# Interface edits in a nanobody against an Xre-like antitoxin protein

The target was the antitoxin Xre-like helix-turn-helix domain-containing protein from Gammaproteobacteria.

Target sequence: MQALAQLDPKTVLSKALLNAGKDLGLTQAEVGAVIGRNRTRLRDGIDPASKEGELALLLIRLHRSLFALTGGQGPDMKHFMATPNHLSLGVPKEQIGSVQGLVKMVNLLDGLRGKI

Starting nanobody, numbered sequentially along the chain: QVQLQESGGGLVQAGGSLRLSCAASGYTDGIIAMAWYRQAPGKEREFVAAIDYTGSTEYADSVKGRFTISRDNAKNTVYLQMNSLKPEDTAVYYCAAYEITRSSLKLYWGQGTQVTVSS

Modelled complex:
Amino acid sequence: MQALAQLDPKTVLSKALLNAGKDLGLTQAEVGAVIGRNRTRLRDGIDPASKEGELALLLIRLHRSLFALTGGQGPDMKHFMATPNHLSLGVPKEQIGSVQGLVKMVNLLDGLRGKI
Amino acid sequence: QVQLQESGGGLVQAGGSLRLSCAASGYTDGIIAMAWYRQAPGKEREFVAAIDYTGSTEYADSVKGRFTISRDNAKNTVYLQMNSLKPEDTAVYYCAAYEITRSSLKLYWGQGTQVTVSS
């Protein structure tokens, strides 16, 4: 059965995470590092209430905000993640390697969208 | 928090078409995917089609090539265009949405709309 076919939260989260990572230009190893899970287990459903799940939701939130800001242009999202940014004071794909960096990046992108 | 309202169901002859709509209201900013499910009498609810916030779609094998899911960006409304309808498509069709917040993933269901396909 396909992941979305059952709308199982663990499988939906896992698929959304992998799609977000691909659009952002992250390797599966980099996605795994963000959420604290080995890359070979990224497809194994992720409990949204777990620590891994909370970090996955943040990365998905980051992707959704950047997707809105870039109009869904994949090359623009990848460029943003890989390029030193004077607002974040670093390279976004490197900064999201820590929980503090991930949270700050989500807040920055939400702020650029005018979110409260 | 999120409310889903289906419409567009009805009675149609085999080979006909219907278009279902699902309008999401409330705090919809966090919706990452919306989907259609259906439940025929005496059967379990089964997946039909889904679309995520990027526009990526997925279909059950039984409806591929006949059904199309789409989304209205401005209104958080999804549609299911159902063509070449068969009596076995007869079911209550439910809209579903996944919403994320900072720390949770929530699933919402509509109340359903009846689709009846006569031979």
């Amino acid at each position: 059965m396909q992941a979305l076919a059952q709308l199982d939260p663990k499988t939906v989260l896992s698929k959304a995470l992998l799609n977000a990572g691909k659009d952002l230009g992250l390797t599966q190893a980099e996605v795994g590092a963000v959420i604290g899970r080995n890359r070979t287990r990224l497809r194994d459903g992720i409990d949204p209430a777990s620590k891994e799940g909370e970090l996955a939701l943040l990365l998905i939130r980051l992707h959704r905000s950047l997707f809105a800001l870039t109009g869904g242009q994949g090359p623009d999202m990848k460029h943003f993640m890989a390029t030193p940014n004077h607002l974040s004071l670093g390279v976004p794909k490197e900064q999201i390697g820590s929980v503090q960096g991930l949270v700050k990046m989500v807040n920055l992108l939400d702020g650029l969208r005018g979110k409260i | 928090q999120v409310q889903l309202q289906e419409s567009g169901g009805g009675l149609v002859q085999a080979g006909g078409s219907l278009r279902l709509s699902c309008a999401a209201s409330g705090y919809t900013d966090g919706i990452i995917a919306m989907a259609w499910y259906r439940q025929a009498p005496g059967k379990e609810r089964e997946f039909v089609a889904a679309i995520d916030y990027t526009g990526s779609t997925e279909y059950a094998d039984s409806v591929k090539g006949r059904f199309t899911i789409s989304r209205d960006n401005a209104k958080n409304t999804v549609y299911l265009q159902m063509n070449s309808l068969k009596p076995e498509d007869t079911a209550v069709y439910y809209c579903a949405a996944y919403e994320i917040t900072r720390s949770s993933l929530k699933l919402y269901w509509g109340q359903g709309t009846q689709v009846t396909v006569s031979s």

None of these binders was made or assayed, so all structures and outcomes are computed predictions.

## The CDR loops and the target helices

The first variant put phenylalanine in place of the binder's Tyr53, tryptophan in place of Arg102 and glycine in place of Ser103. It scored about level with the starting design, which remained the incumbent. In CDR2, Phe53 lost the hydrogen bond to target His63 and the contact with Phe67, but reached Ala16, Ala20 and Ile60, perhaps in compensation. Neither new CDR3 residue engaged the target appreciably.

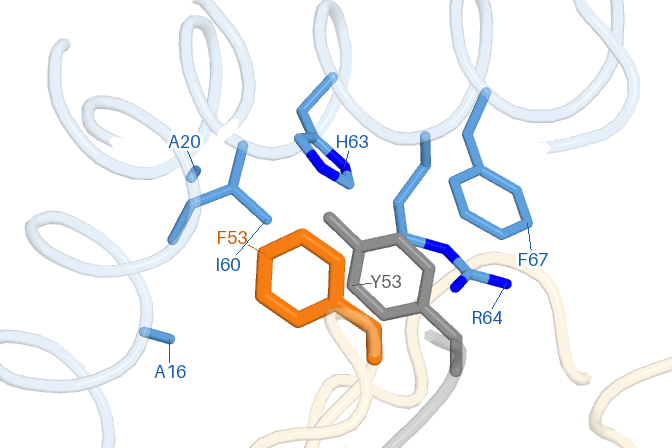
Phenylalanine (orange) in place of Tyr53 (gray), with target residues including His63, Arg64 and Phe67 in blue. The close-ups each come from a single predicted structure, whose polar contacts are dashed; the discussion ignores those that don't recur across predictions.

Tryptophan in place of Ile100, tyrosine in place of Ser103 and valine in place of Ser104 made a CDR3 variant that was far inferior by the score. Ile100 had rested against target Leu57 and Ile60. Two large rings may have crowded this surface, but the complex could not be modelled reliably enough to tell.

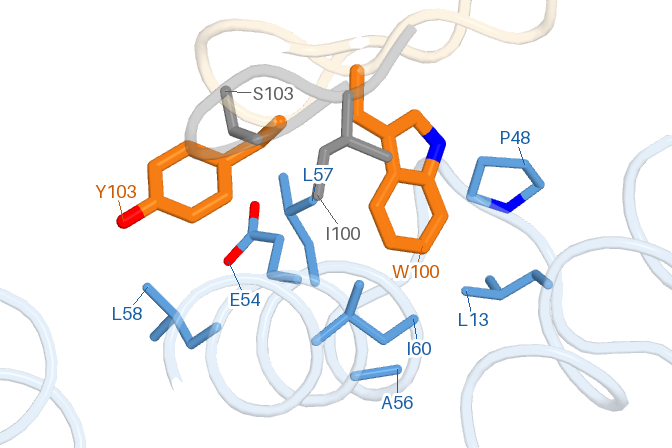
Tryptophan in place of Ile100 and tyrosine in place of Ser103, with target Glu54, Leu57, Leu58 and Ile60.

Lysine in place of Ile100 left the score essentially unchanged and was not kept. Lysine held on to target Leu57, presumably through its hydrocarbon stem, but let go of Ile60. The binder shifted, and its Tyr53 took up that contact.

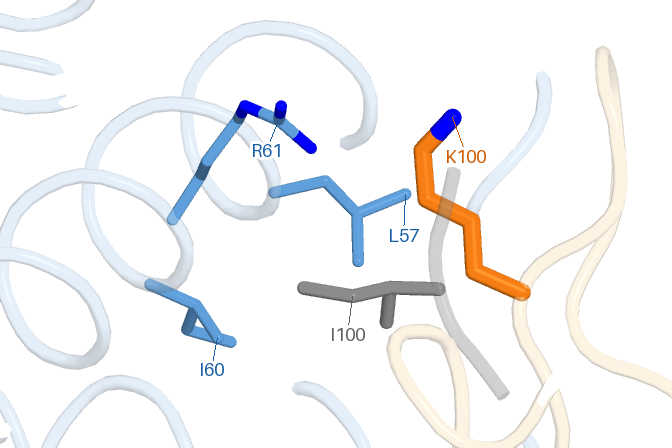
Lysine in place of Ile100, with target Leu57, Ile60 and Arg61.

A variant with leucine in place of Glu58, methionine in place of Tyr98 and valine in place of Ser104 was inferior by the score. Leu58 gave up CDR2's salt bridge to target Lys15, while Met98 in CDR3 kept target Val12 but lost Leu7. Either loss could have mattered, whereas position 104 stayed marginal.

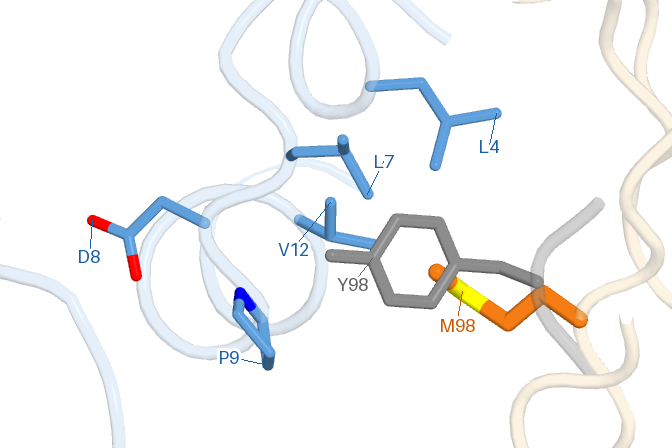
Methionine in place of Tyr98, with target Leu7, Pro9 and Val12.

Isoleucine in place of both Thr28 and Ser56 scored on a par with the incumbent, which stood. Neither original residue had a stable contact, and the isoleucines only grazed target Arg64 from CDR1 and Asn19 from CDR2, probably burying little surface.

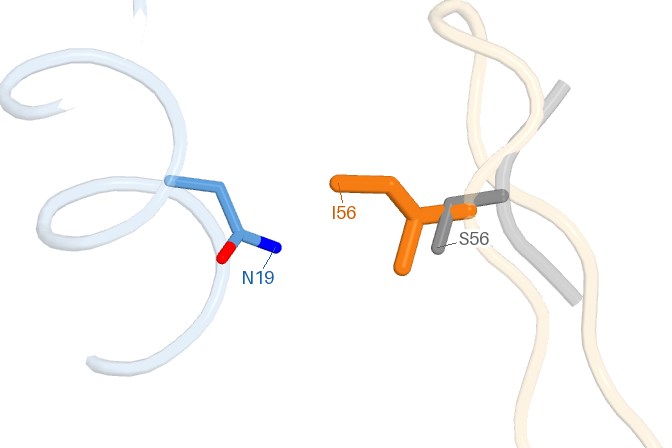
Isoleucine in place of Ser56, with target Asn19.

## CDR3 and its neighbours in CDR2

With glycine in place of Arg102 and threonine in place of Ser104, the next variant was superior by the score and became the incumbent. Arg102 had only brushed target Leu57 and Leu58, whereas the Gly102 backbone formed a hydrogen bond to target Arg61. Binder Ser103 also settled against target Glu54, and Leu105 against target Leu57. Glycine's flexibility plausibly let the loop fit more closely, although a contribution from the peripheral Thr104 could not be excluded.

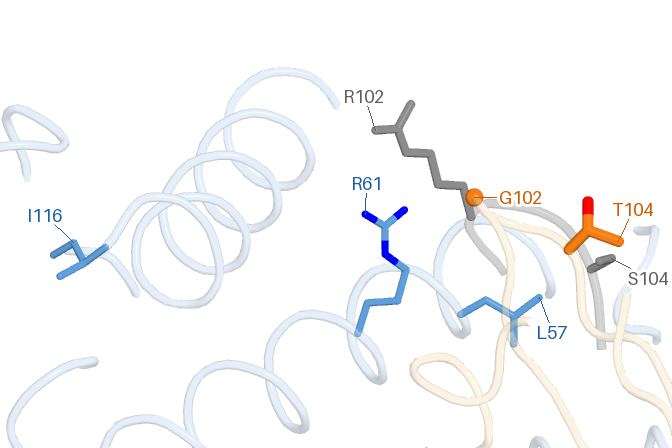
Glycine in place of Arg102 and threonine in place of Ser104, with target Leu57 and Arg61.

Glutamate in place of Tyr53, together with methionine in place of Tyr98, proved far inferior by the score. Glu53 formed a salt bridge to target Arg64 but gave up tyrosine's packing and its hydrogen bond to His63. Although Met98 lay against target Leu7, Pro9 and Val12, the binder moved and lost its bonds to target Lys15 and Arg61.

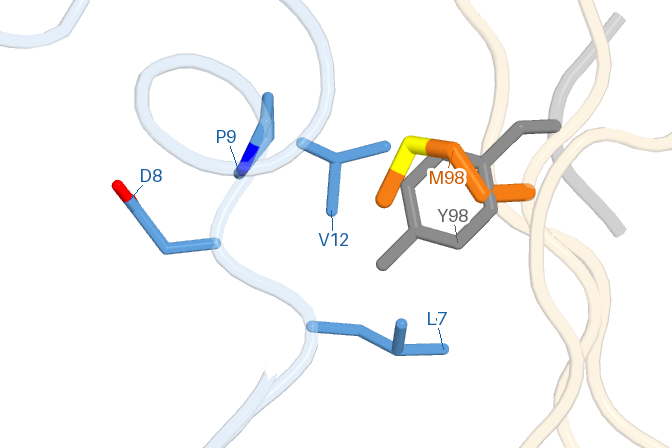
Methionine in place of Tyr98, with target Leu7, Asp8, Pro9 and Val12.

Leucine in place of Ser103, a single edit, was superior by the score and was carried forward. Its target partners were still Glu54 and Leu58. The larger nonpolar side chain probably covered Leu58 and the aliphatic part of Glu54 more fully than serine had.

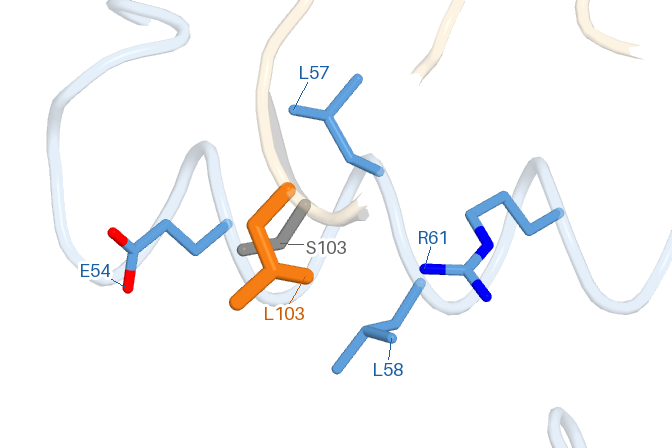
Leucine in place of Ser103, with target Glu54 and Leu58.

Isoleucine in place of Ser56 and phenylalanine in place of Tyr98 gave a variant superior by the score, and both edits were kept. Where the incumbent's Tyr98 had met only target Val12, Phe98 also reached Pro9, a nonpolar patch suited to a ring without a hydroxyl. Ile56 merely skimmed target Asn19 and had earlier been part of a neutral pair, making Phe98 the likelier, though unisolated, cause.

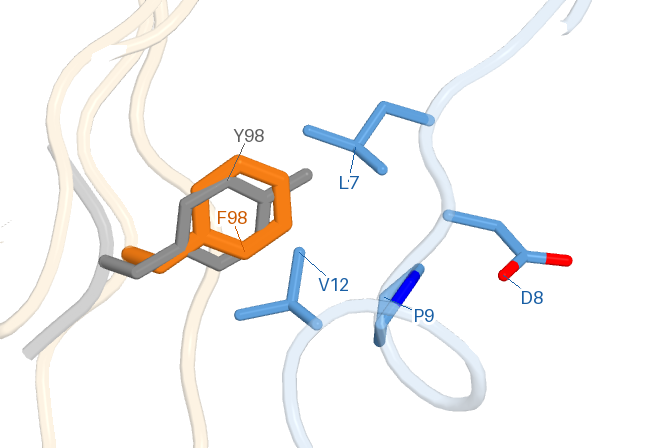
Phenylalanine in place of Tyr98, with target Pro9 and Val12.

Phenylalanine in place of Tyr53 was next combined with arginine in place of Gly102, and the result was far inferior by the score. The hydrogen bonds to target His63 and Arg61 both disappeared and the binder shifted, although Arg102 found target Leu58 and Asn107. Because Phe53 had been tolerated in the first variant, losing the glycine may have weighed more heavily.

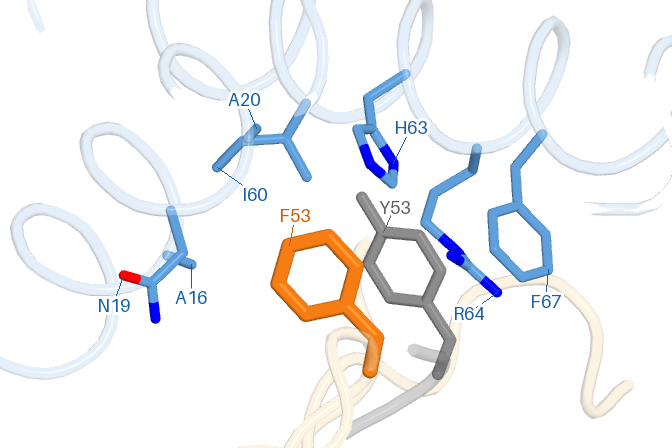
Phenylalanine in place of Tyr53, with target Ala16, Ala20, His63 and Arg64.

Serine in place of Ile56 and alanine in place of Leu103 left the design far inferior by the score. Ser56 lost only a glancing contact with target Asn19, while Ala103 still met target Glu54 but fell short of Leu58. This fitted the inference that position 103 benefited from nonpolar reach.

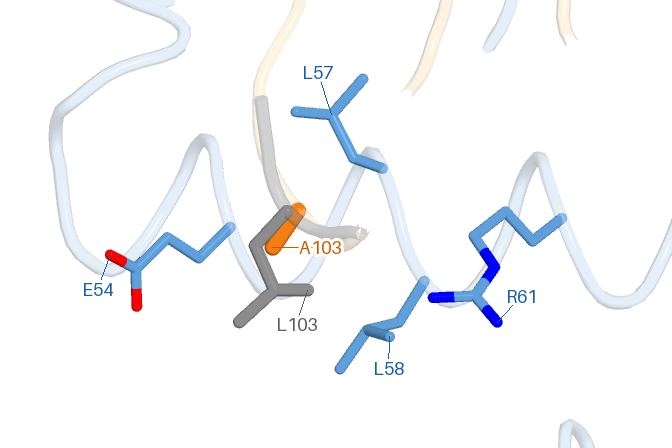
Alanine in place of Leu103, with target Glu54 and Leu58.

## CDR1 and CDR2

A variant carrying isoleucine in place of Thr28, leucine in place of Ala33 and glutamine in place of Glu58 was superior by the score and replaced the incumbent. Leu33 extended CDR1 to target Val12, where alanine had made no lasting contact. Gln58 exchanged the salt bridge to target Lys15 for a hydrogen bond, and position 28 stayed at the fringe of target Arg64. The added nonpolar packing was a plausible explanation, but the edits were not separated.

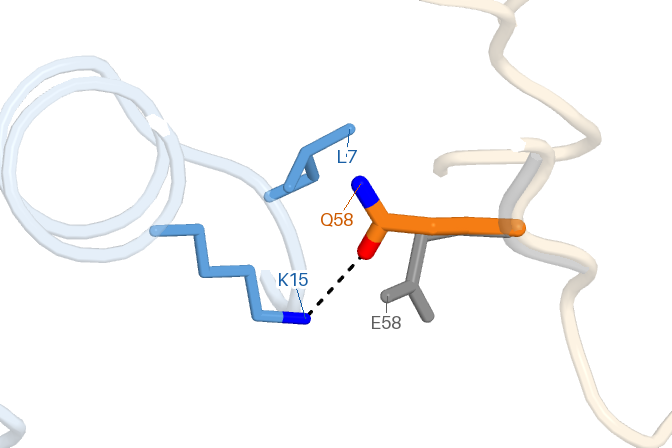
Glutamine in place of Glu58, with target Leu7 and Lys15.

Glutamine in place of Ile28, glutamate in place of Tyr53 and histidine in place of Ile56 were together far inferior by the score. Positions 28 and 56 lost only faint contacts. Glu53 again paired with target Arg64 at the expense of ring packing and the His63 hydrogen bond, suggesting that a complementary charge was a poor substitute for them.

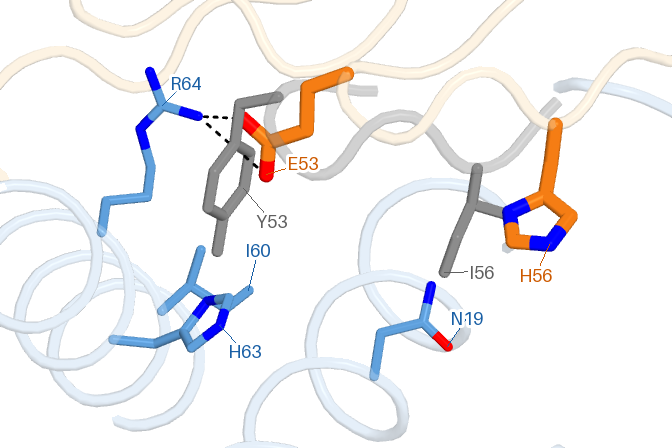
Glutamate in place of Tyr53 and histidine in place of Ile56, with target Asn19, His63 and Arg64.

## Contacts across the three loops

With glutamine in place of Leu103 and isoleucine in place of Leu107, the design was inferior by the score. Gln103 retained target Glu54 and Leu58, though its polar amide probably suited Leu58 less well. Ile107 reached target Pro9, while binder Leu33 moved from target Val12 to Leu7, so the contacts offered no single explanation.

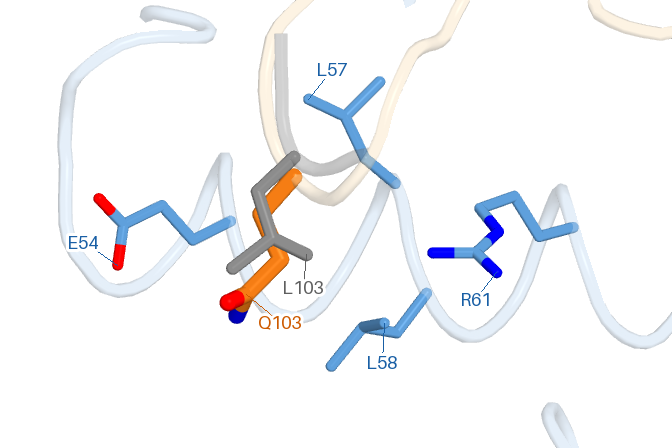
Glutamine in place of Leu103, with target Glu54 and Leu58.

Tryptophan in place of Leu33 and alanine in place of Tyr53 produced a variant far inferior by the score. Trp33 kept target Val12 and added Leu7, but Ala53 lost all contact with target His63. The backbone hydrogen bonds from binder Asp29 and Ile31 to target Arg64 also broke. The missing tyrosine, the added bulk in CDR1, or both could have been responsible.

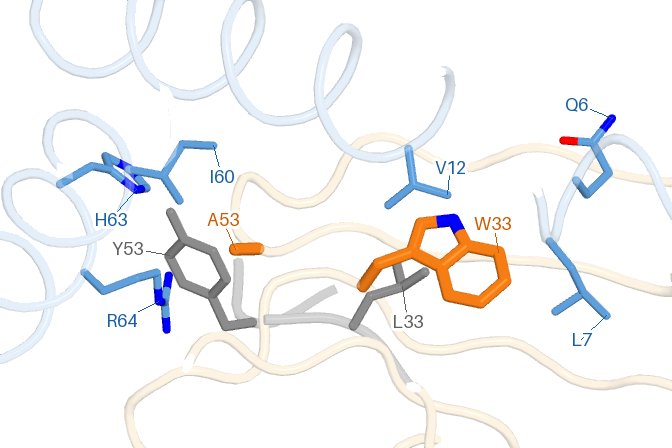
Alanine in place of Tyr53 and tryptophan in place of Leu33, with target Leu7, Val12, His63 and Arg64.

Leucine in place of Ile32, paired with aspartate in place of Leu103, was far inferior by the score. Leu32 traded several light contacts for a firmer one with target Ala16. Asp103 lost leucine's packing and brought a negative charge close to target Glu54. Repulsion may have loosened CDR3, which also lost its Arg61 hydrogen bond and contacts with target Leu57 and Ile60.

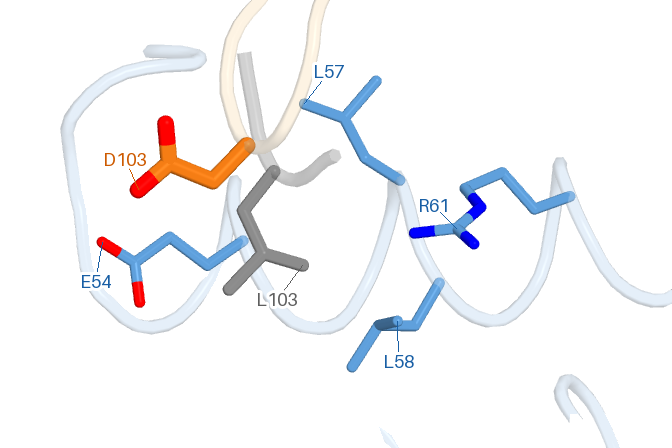
Aspartate in place of Leu103, with target Glu54, Leu58 and Arg61.

Leucine in place of Gly102, on its own, was inferior by the score. The backbone hydrogen bond to target Arg61 vanished, as did binder Ile100's packing against that residue, and the new side chain only skirted the helix. This isolated edit suggested that backbone placement mattered more here than added hydrophobic surface.

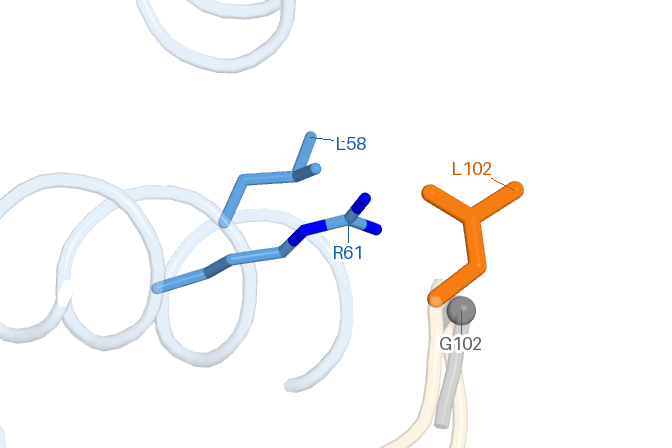
Leucine in place of Gly102, with target Leu58 and Arg61.

Serine in place of Asp29, leucine in place of Asp52 and histidine in place of Thr54 yielded a design far inferior by the score. Leu52 and His54 both packed against target Asn19, and His54 added His63 while keeping Phe67. In CDR1, the backbone bonds from positions 29 and 31 to target Arg64 gave way to one from Gly30. Removing two aspartates may also have reduced charge complementarity with this arginine-bearing face.

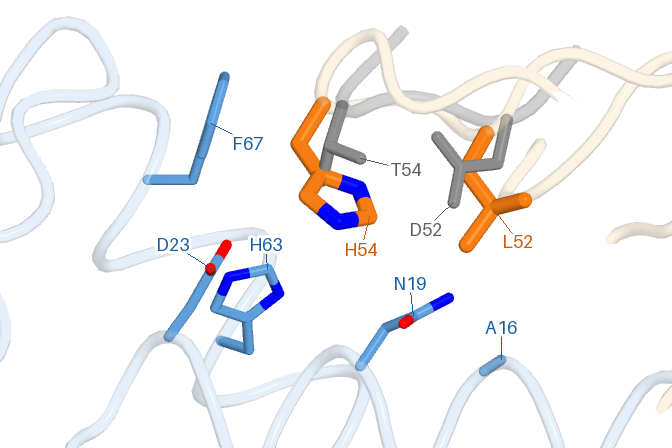
Histidine in place of Thr54 and leucine in place of Asp52, with target Asn19, His63 and Phe67.

Valine in place of Ile32, glycine in place of Phe98 and proline in place of Gly102 made a variant far inferior by the score. Val32 remained marginal, Gly98 abandoned target Pro9 and Val12, and Pro102 lost the bond to target Arg61. The binder shifted, plausibly because CDR3 had lost both an aromatic anchor and a flexible turn.

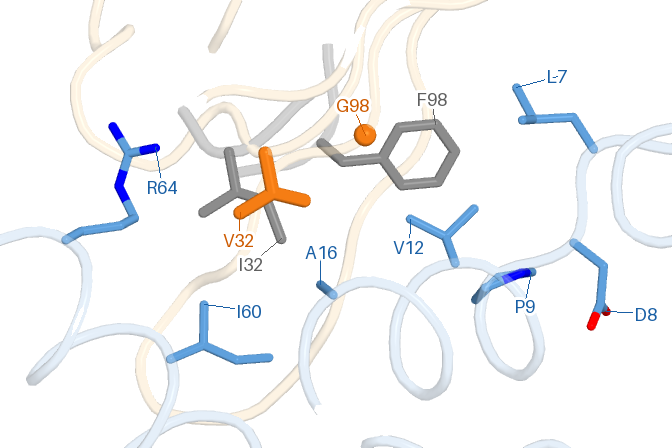
Valine in place of Ile32 and glycine in place of Phe98, with target Pro9, Val12, Ile60 and Arg64.

## The assembled interface

The best design was the incumbent established by the edits at positions 28, 33 and 58. Far superior to the start by the score, and with a confidently predicted interface, it had acquired Ile28, Leu33, Ile56, Gln58, Phe98, Gly102, Leu103 and Thr104.

Final sequence: QVQLQESGGGLVQAGGSLRLSCAASGYIDGIILMAWYRQAPGKEREFVAAIDYTGITQYADSVKGRFTISRDNAKNTVYLQMNSLKPEDTAVYYCAAFEITGLTLKLYWGQGTQVTVSS

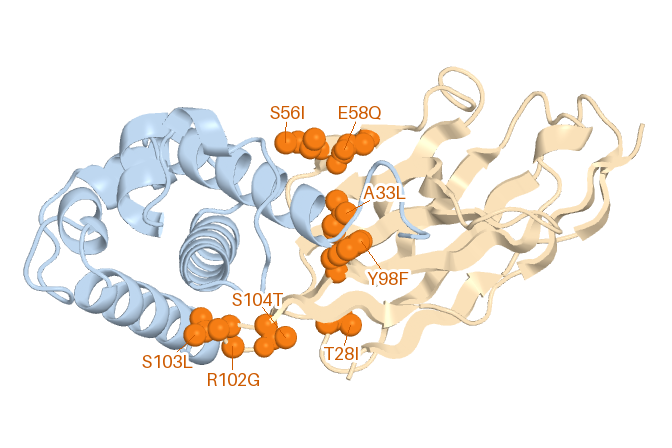
The final complex, with the target pale blue, the binder pale orange and side chains that differ from the start as orange spheres.

The predictions favored nonpolar cover for two target patches. Near the target's N-terminus, binder Leu33 and Phe98 met Val12, while framework Tyr37, Phe47 and Trp109 lay along target Leu4 to Leu7. On the helix bearing target Leu57, Leu58 and Ile60, aliphatic binder residues at 100, 103 and 105 supplied the packing, with the clearest evidence for leucine at 103.

Around these patches, the predictions favored well-placed hydrogen bonds: binder Tyr53 to target His63, a glycine backbone at 102 to target Arg61, the CDR1 backbone to target Arg64, and a polar side chain at 58 to target Lys15. Mostly on the evidence of combined edits, they disfavored small or acidic residues at 53, alanine, glutamine or aspartate at 103, loss of the ring at 98, replacement of Gly102, and large aromatics at 100 and 103 together.